# Fitting a nanobody to a Vibrio XRE family regulator

A tryptophan offered its broad indole ring to the binder at this site on an XRE family transcriptional regulator from Vibrio. The binder was a nanobody (VHH), and both chains are numbered sequentially here.

Target, possibly one domain of the protein: MTDKKKPAETLSVYLDKWGVKITEVVEVSGRTRSTVDEWWRRQDLAMLDMAVSAIIFNTAVTQKAKNFAIRRKLGA

Starting nanobody: QVQLVESGGGLVQAGGSLRLSCAASGSISNFIGMGWYRQAPGKQRELVAAILITGFINYADSVKGRFTISRDNAKNTVYLQMNSLKPGDTAVYYCNLKLKEGGRREQYWGQGTQVTVSS

Here is the predicted structure of the unmutated complex.
């Protein structure tokens, strides 16, 4: 029985608390939008906070190195 | 306006310890996180440690296990406990505050505190 509606807070609203866009999380993590949405659905806040921290504190890497480093940290 | 005041830097021998403090004052709304960056002469400023308002902590790989960041929410103060210091940790350490203003991420910097680790 899963008739519960989606949470009152959406991923977009959650990320806006940080001034972060979903597209930034997708880019930093190197994962698909579908995977990022899955993190929210499962309430995997550890994965989301890891991505948010990388965005907020501007860990400086090239796009290739960013994707590689994020995969290592996020268990991709 | 927000002002950040760092303290606790100095000269220390390799293997020693220092504790940095950063006190934030002024109007702080929509707080996101605080952290420490460092910059050695001729090098790029790099993140050392950061703590989000959620309590999530991020360390640079080079300091993991040696440095500990913590925050006193009541005093808007962040600390960096630096143990097992190495000459390579010599740098100016800057406190950084991240907040959200008008839908945009904004940041403030302290003036920096010198840490010198002699061999």
């Amino acid at each position: 029985m899963t008739d519960k509606k989606k949470p009152a807070e959406t991923l977009s609203v959650y990320l806006d608390k940080w001034g972060v866009k979903i597209t930034e999380v997708v880019e930093v993590s190197g994962r698909t939008r579908s995977t990022v949405d899955e993190w929210w659905r499962r309430q995997d806040l550890a994965m989301l906070d890891m991505a948010v921290s990388a965005i907020i504190f501007n860990t400086a890497v090239t796009q290739k190195a960013k994707n590689f480093a994020i995969r290592r940290k996020l268990g991709a | 306006q927000v002002q950040l005041v760092e303290s606790g830097g100095g000269l220390v021998q390799a293997g020693g310890s220092l504790r940095l403090s950063c006190a934030a004052s002024g109007s702080i709304s929509n707080f996101i996180g605080m952290g420490w960056y460092r910059q050695a002469p001729g090098k790029q400023r790099e993140l050392v440690a950061a703590i989000l308002i959620t309590g999530f902590i991020n360390y640079a790989d080079s300091v993991k296990g040696r440095f500990t960041i913590s925050r006193d929410n009541a005093k808007n103060t962040v600390y960096l406990q630096m143990n097992s210091l190495k000459p390579g940790d010599t740098a100016v350490y800057y406190c950084n505050l991240k907040l959200k203003e008008g839908g945009r991420r904004e940041q403030y910097w302290g003036q920096g505190t010198q840490v010198t680790v002699s061999s």

Every structure and outcome was computed, with each effect drawn from comparing predicted interfaces and nothing measured.

That tryptophan, the target's Trp18, lay against the nanobody's CDR1 and CDR2. CDR2 also met a target helix at Asp49, Met50 and Ser53, while framework residues gathered around the target's Phe57. CDR3 reached the target's Asp16, Gly19, Glu24, Ile56 and Phe57. Each mutant was made from the incumbent, the best design up to that point.

## CDR1 and CDR2 at the target's helices

The I32V mutant was compared with the starting design, and its predicted binding was better. In CDR1, Ile32 had rested on the target's Trp18 and Ile56, whereas valine, one carbon smaller, kept only Trp18. Losing a contact did not explain the gain. Val32 was carried forward.

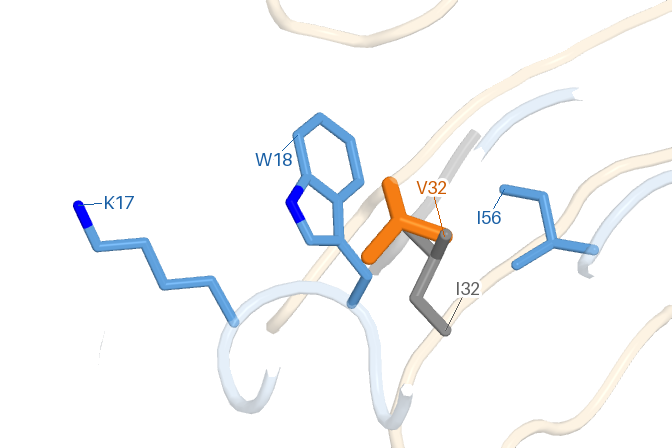
I32V near the target's Lys17, Trp18 and Ile56, with the old side chain gray, the new one orange and target residues blue. In every panel, a dashed line is a polar contact in that particular model; the text goes by what most predictions agree on, which may be fewer bonds.

What F56E produced was much weaker predicted binding. The binder's Phe56, in CDR2, had lain across the target's Asp49, Met50 and Ser53, and with glutamate the complex could not be modelled reliably. Losing the ring and bringing a negative charge near Asp49 could both have contributed.

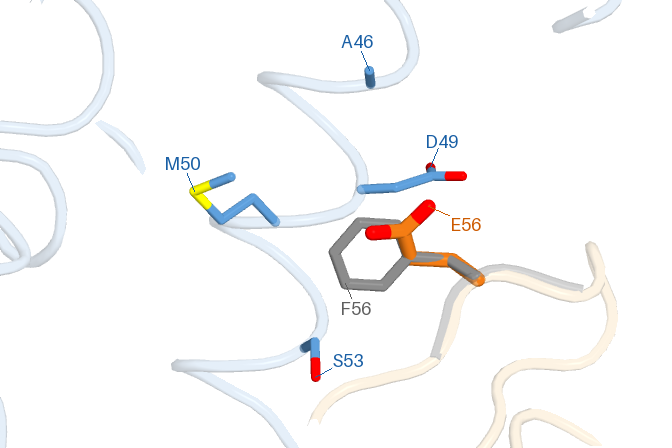
F56E laid onto the incumbent's pose, beside the target's Asp49, Met50 and Ser53.

With T54R swapped in, the nanobody was expected to bind about as well as the incumbent. Thr54 in CDR2 had touched the target's Trp18 and hydrogen-bonded to Asp49. Arginine kept Trp18, formed a salt bridge with Asp49, reached Leu45 and hydrogen-bonded to Tyr14, while the binder's Val32 gained the target's Ile56. The cost of ordering a long, flexible side chain may have offset these additions. Threonine stayed.

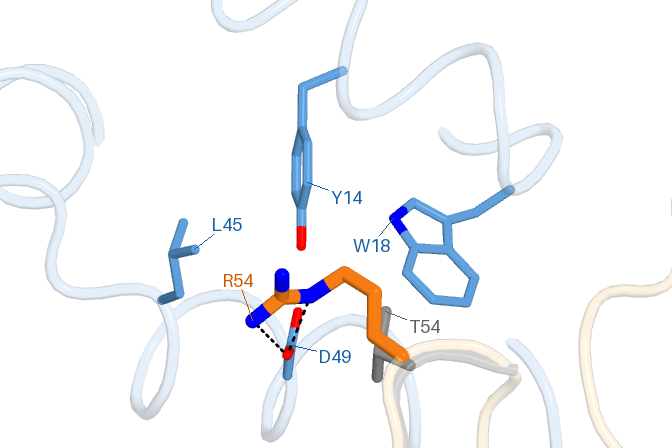
T54R among the target's Tyr14, Trp18, Leu45 and Asp49.

## Across the CDR loops

Of the incumbent and a mutant combining V32E, L52M, F56Y and R105P, the better predicted binder was the incumbent, by far. No dependable pose emerged. The set put a charge beside the target's Trp18 and altered both Leu52 and Phe56 in CDR2. It also removed CDR3's Arg105, which had hydrogen-bonded to the backbone of the target's Gly19 and paired with Glu24. No single mutation could be blamed.

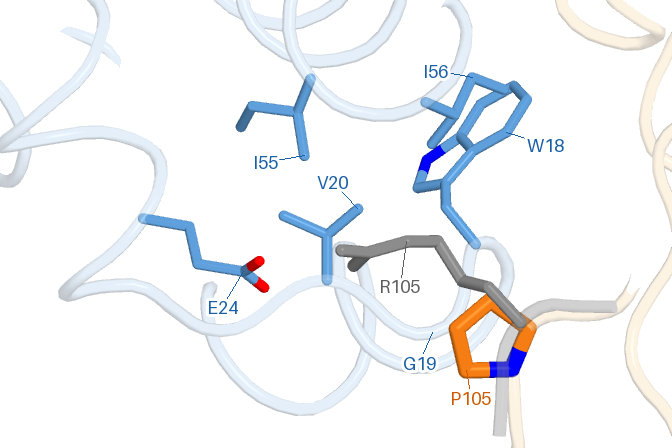
R105P laid onto the incumbent's pose, near the target's Gly19, Val20 and Glu24.

A mutant carrying G33Y, F56L, N96R and R105Y was assessed next, and its computed binding was far worse. The binder's Gly33 and Asn96 had only grazed the target's Phe57, so larger replacements may have crowded it. The Phe56 ring and the Arg105 charge also disappeared. With the nanobody's placement uncertain, these possibilities could not be separated.

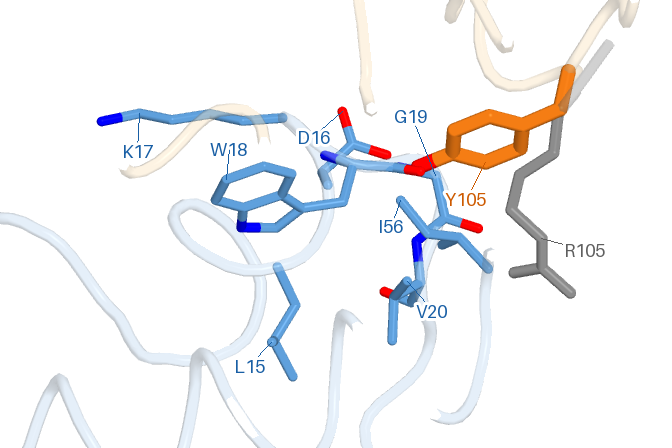
R105Y laid onto the incumbent's pose, near the target's Trp18, Gly19 and Val20.

## The hydrophobic patch from Trp18 to Phe57

The F56P mutation led to weaker predicted binding. Proline kept the contact with the target's Asp49 but gave up Met50 and Ser53. The binder's Leu52 also lost Asp49, and Thr54 lost its hydrogen bond to it. This suggested that phenylalanine both covered the helix and helped seat its CDR2 neighbors.

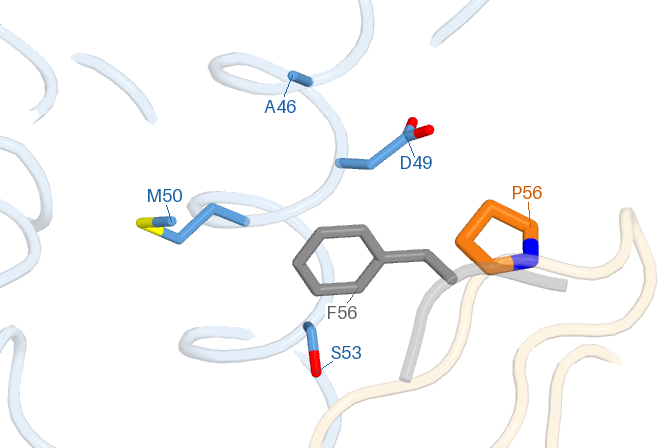
F56P beside the target's Asp49, Met50 and Ser53.

Swapping in V32L made the nanobody a stronger binder in the predictions, and this mutant became the incumbent. Valine had touched the target's Trp18, and leucine spanned both Trp18 and Ile56. Reach alone was an incomplete explanation, since the original isoleucine had touched both too. Leucine branches farther from the backbone, and that shape perhaps fitted more comfortably.

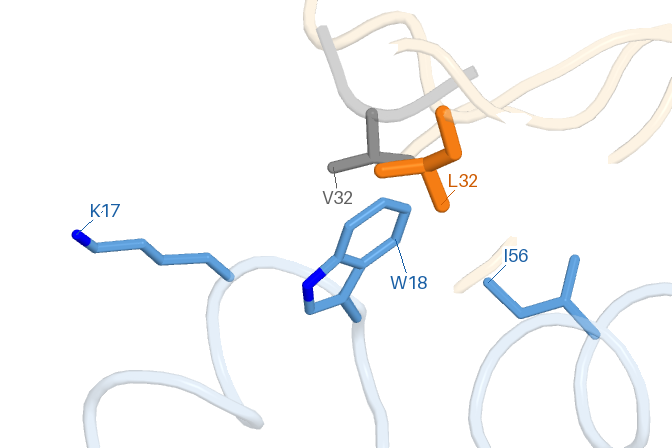
V32L near the target's Trp18 and Ile56.

Between the incumbent and the L52Y mutant, the predictions strongly favored the incumbent. The binder's Leu52 had nestled among the target's Trp18, Asp49 and Ser53, and tyrosine left no trustworthy pose. A long, rigid ring was probably too much for that space.

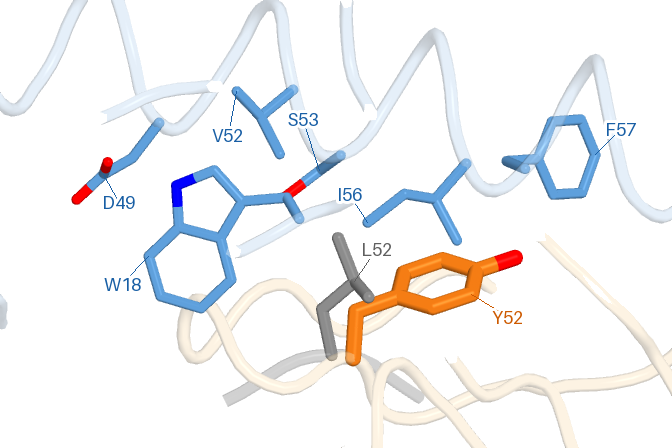
L52Y among the target's Trp18, Asp49, Val52 and Ser53.

## CDR3 and the CDR2 contacts

The K98F mutant was weighed against the incumbent, and its modelled binding was much poorer. Like the lysine it replaced in CDR3, phenylalanine lay against the target's Ile56 and Phe57, but the nanobody shifted. The binder's Leu52 and Thr54 stopped packing against the target's Asp49, although its Asn58 gained a hydrogen bond to the target's Ser53. An apparently sensible hydrophobic match may thus have been undone by movement elsewhere.

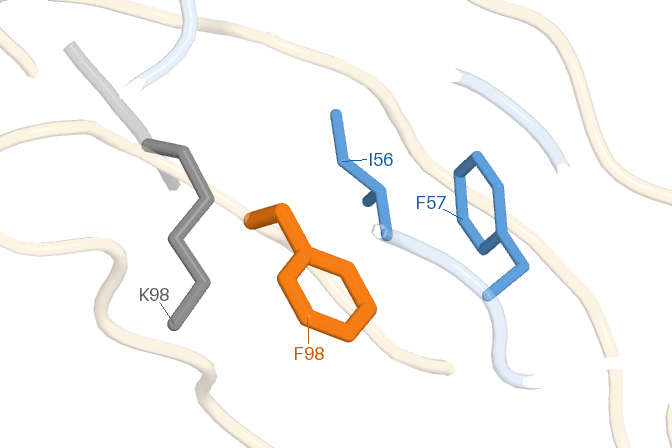
K98F beside the target's Ile56 and Phe57.

Together, I53S, T54R, K98W and L100 in place of lysine (K100L) produced tighter predicted binding, and all were carried forward. In CDR2, the binder's new Ser53 largely let go of the target's Trp18. Arg54 kept Trp18, added Leu45 and made a salt bridge with Asp49, where threonine had made a hydrogen bond. The binder's Leu52 also picked up the target's Val52.

In CDR3, Trp98 lay on the target's Ile56 and Phe57, as lysine had. Leu100 exchanged a salt bridge and backbone hydrogen bond with the target's Asp16 for packing against Lys17. Since T54R alone had changed little, and a different aromatic at position 98 had fared badly, the credit belonged to the combination.

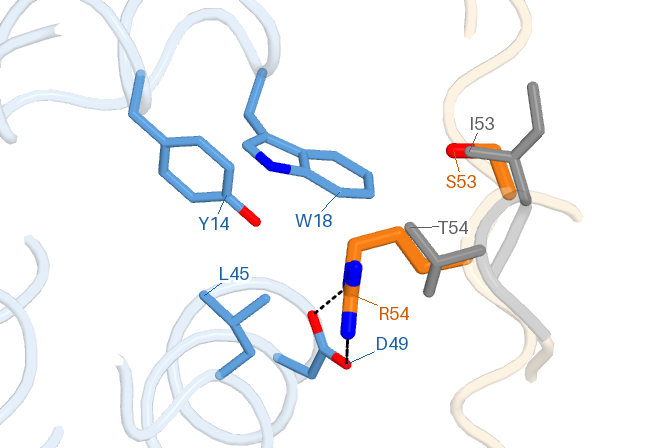
T54R and I53S near the target's Trp18, Leu45 and Asp49.

With L32A, L52Y, R54H and N96E swapped in, the nanobody was predicted to be a far weaker binder, and its position was unresolved. Alanine shortened the side chain that had spanned the target's Trp18 and Ile56, histidine replaced Asp49's salt-bridge partner, and glutamate brought a charge near Phe57. L52Y had already been very damaging alone, so it may have sufficed here.

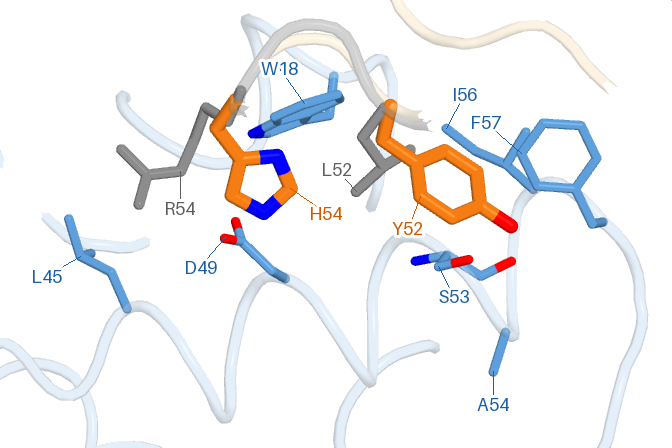
L52Y and R54H laid onto the incumbent's pose, near the target's Trp18, Leu45, Asp49 and Ser53.

Of the incumbent and a mutant with R54S, W98G, L100K and Q107N, the better predicted binder was the incumbent. The binder's Ser54 still touched the target's Trp18 and hydrogen-bonded to Asp49, but lost Leu45 and the salt bridge. Gly98 scarcely reached the target's Ile56 and Phe57. Lys100 restored the bonds to Asp16, and Asn107, where glutamine had made no steady contact, hydrogen-bonded to the backbone of the target's Ile56. These polar gains apparently did not make up for the losses.

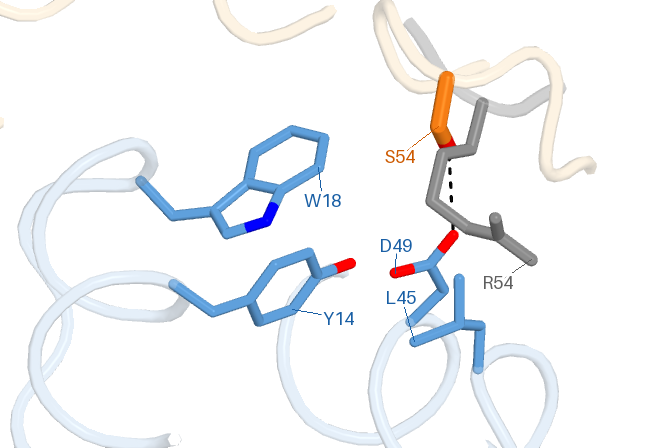
R54S near the target's Trp18, Leu45 and Asp49.

## The center and rim of the site

The mutant combining G33N, L52M, R54I and F56Y was judged far worse than the incumbent in predicted binding. It gave no convincing pose. Isoleucine could not form a salt bridge with the target's Asp49, and asparagine added bulk near Phe57. The seemingly mild L52M and F56Y altered the binder residues lining the helix around the target's Ser53. That pair had appeared in an earlier unfavorable set, but neither mutation was tested alone.

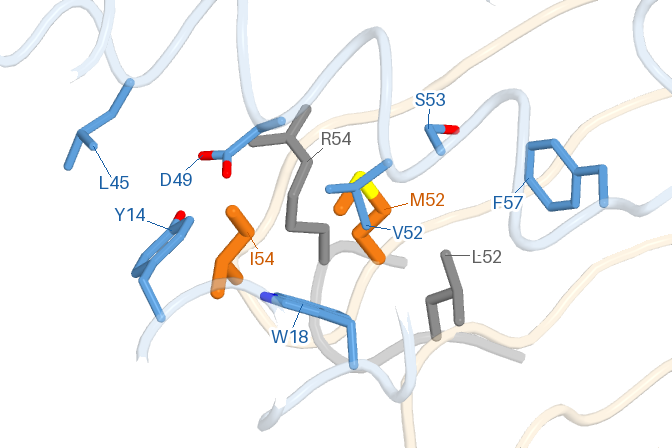
L52M and R54I near the target's Trp18, Leu45, Asp49 and Val52.

What L32F, L100M, G103W and R105L jointly produced was a steep fall in predicted binding. Phenylalanine enlarged the side chain against the target's Trp18 and Ile56, methionine replaced the leucine on Lys17, and tryptophan replaced a glycine that had just brushed Gly19. Leucine at 105 could reproduce neither arginine's hydrogen bond to Gly19 nor its salt bridge with Glu24. Crowding and lost polar anchoring were both plausible, but no reliable pose was available to distinguish them.

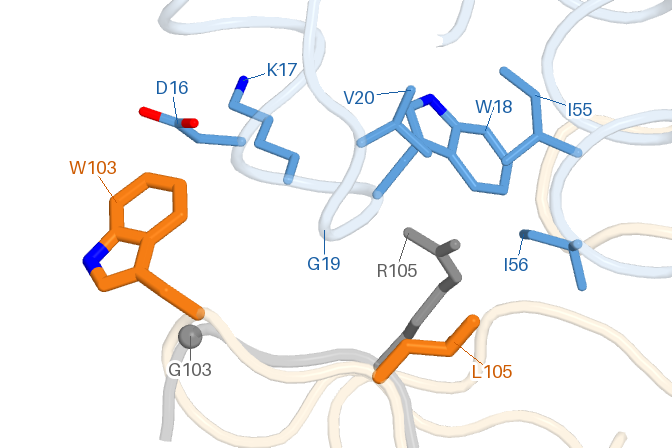
R105L and G103W laid onto the incumbent's pose, near the target's Lys17, Trp18 and Gly19.

Swapping in L52W left the nanobody a much weaker predicted binder, with no settled placement. The binder's Leu52 had fitted among the target's Trp18, Asp49, Val52 and Ser53. As with tyrosine, the likely difficulty was an aromatic ring too large for the space.

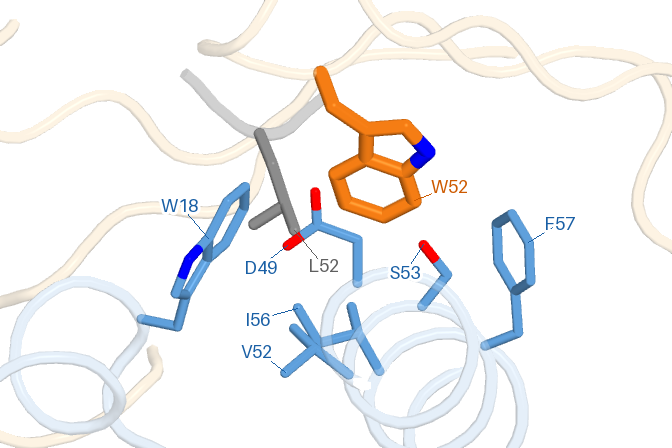
L52W among the target's Trp18, Asp49, Val52 and Ser53.

Between the incumbent and the F56I mutant, the incumbent was expected to bind far better. The binder's new isoleucine touched the target's Asp49 but missed Met50 and Ser53. The binder's Leu52 traded the target's Asp49 and Val52 for Phe57, and Arg54 lost Leu45. Hydrophobicity alone seemed insufficient without phenylalanine's long, flat ring.

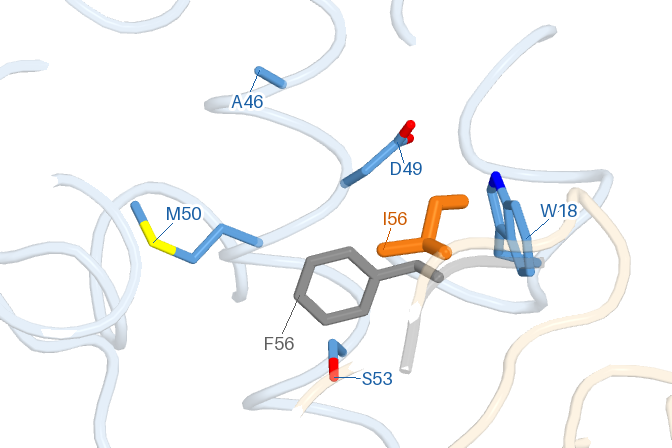
F56I beside the target's Asp49, Met50 and Ser53.

## What the target favored

The best design carried I32L, I53S, T54R, K98W and K100L. Its interface was modelled with confidence, and its predicted binding was far better than that of the starting nanobody.

Final nanobody: QVQLVESGGGLVQAGGSLRLSCAASGSISNFLGMGWYRQAPGKQRELVAAILSRGFINYADSVKGRFTISRDNAKNTVYLQMNSLKPGDTAVYYCNLWLLEGGRREQYWGQGTQVTVSS

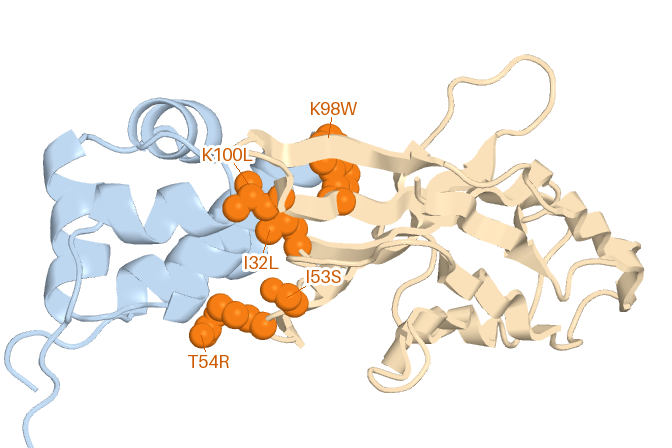
The final complex, with the target pale blue, the binder pale orange and side chains that differ from the start as orange spheres.

The predictions favored closely fitted hydrophobic side chains at the center: the binder's Leu32 across the target's Trp18 and Ile56, Leu52 between Trp18 and the neighboring helix, and Phe56 over Asp49, Met50 and Ser53. The framework's Tyr37, Leu47 and Ala50 surrounded the target's Phe57, though they were never varied.

Around that center, the favored design placed Arg54 against the target's Asp49, Trp98 on Ile56 and Phe57, and Leu100 on Lys17. These, with the binder's Ser53, were supported only as a group. Arg105 paired with the target's Glu24, and every mutant lacking it fared badly, although always alongside other mutations.

The predictions argued against large aromatics at binder position 52, against glutamate, proline or isoleucine at 56, and against phenylalanine alone at 98. Extra polar contacts were no guarantee of improvement, and the safest course was to preserve the fit of CDR2 against the target's Asp49 helix.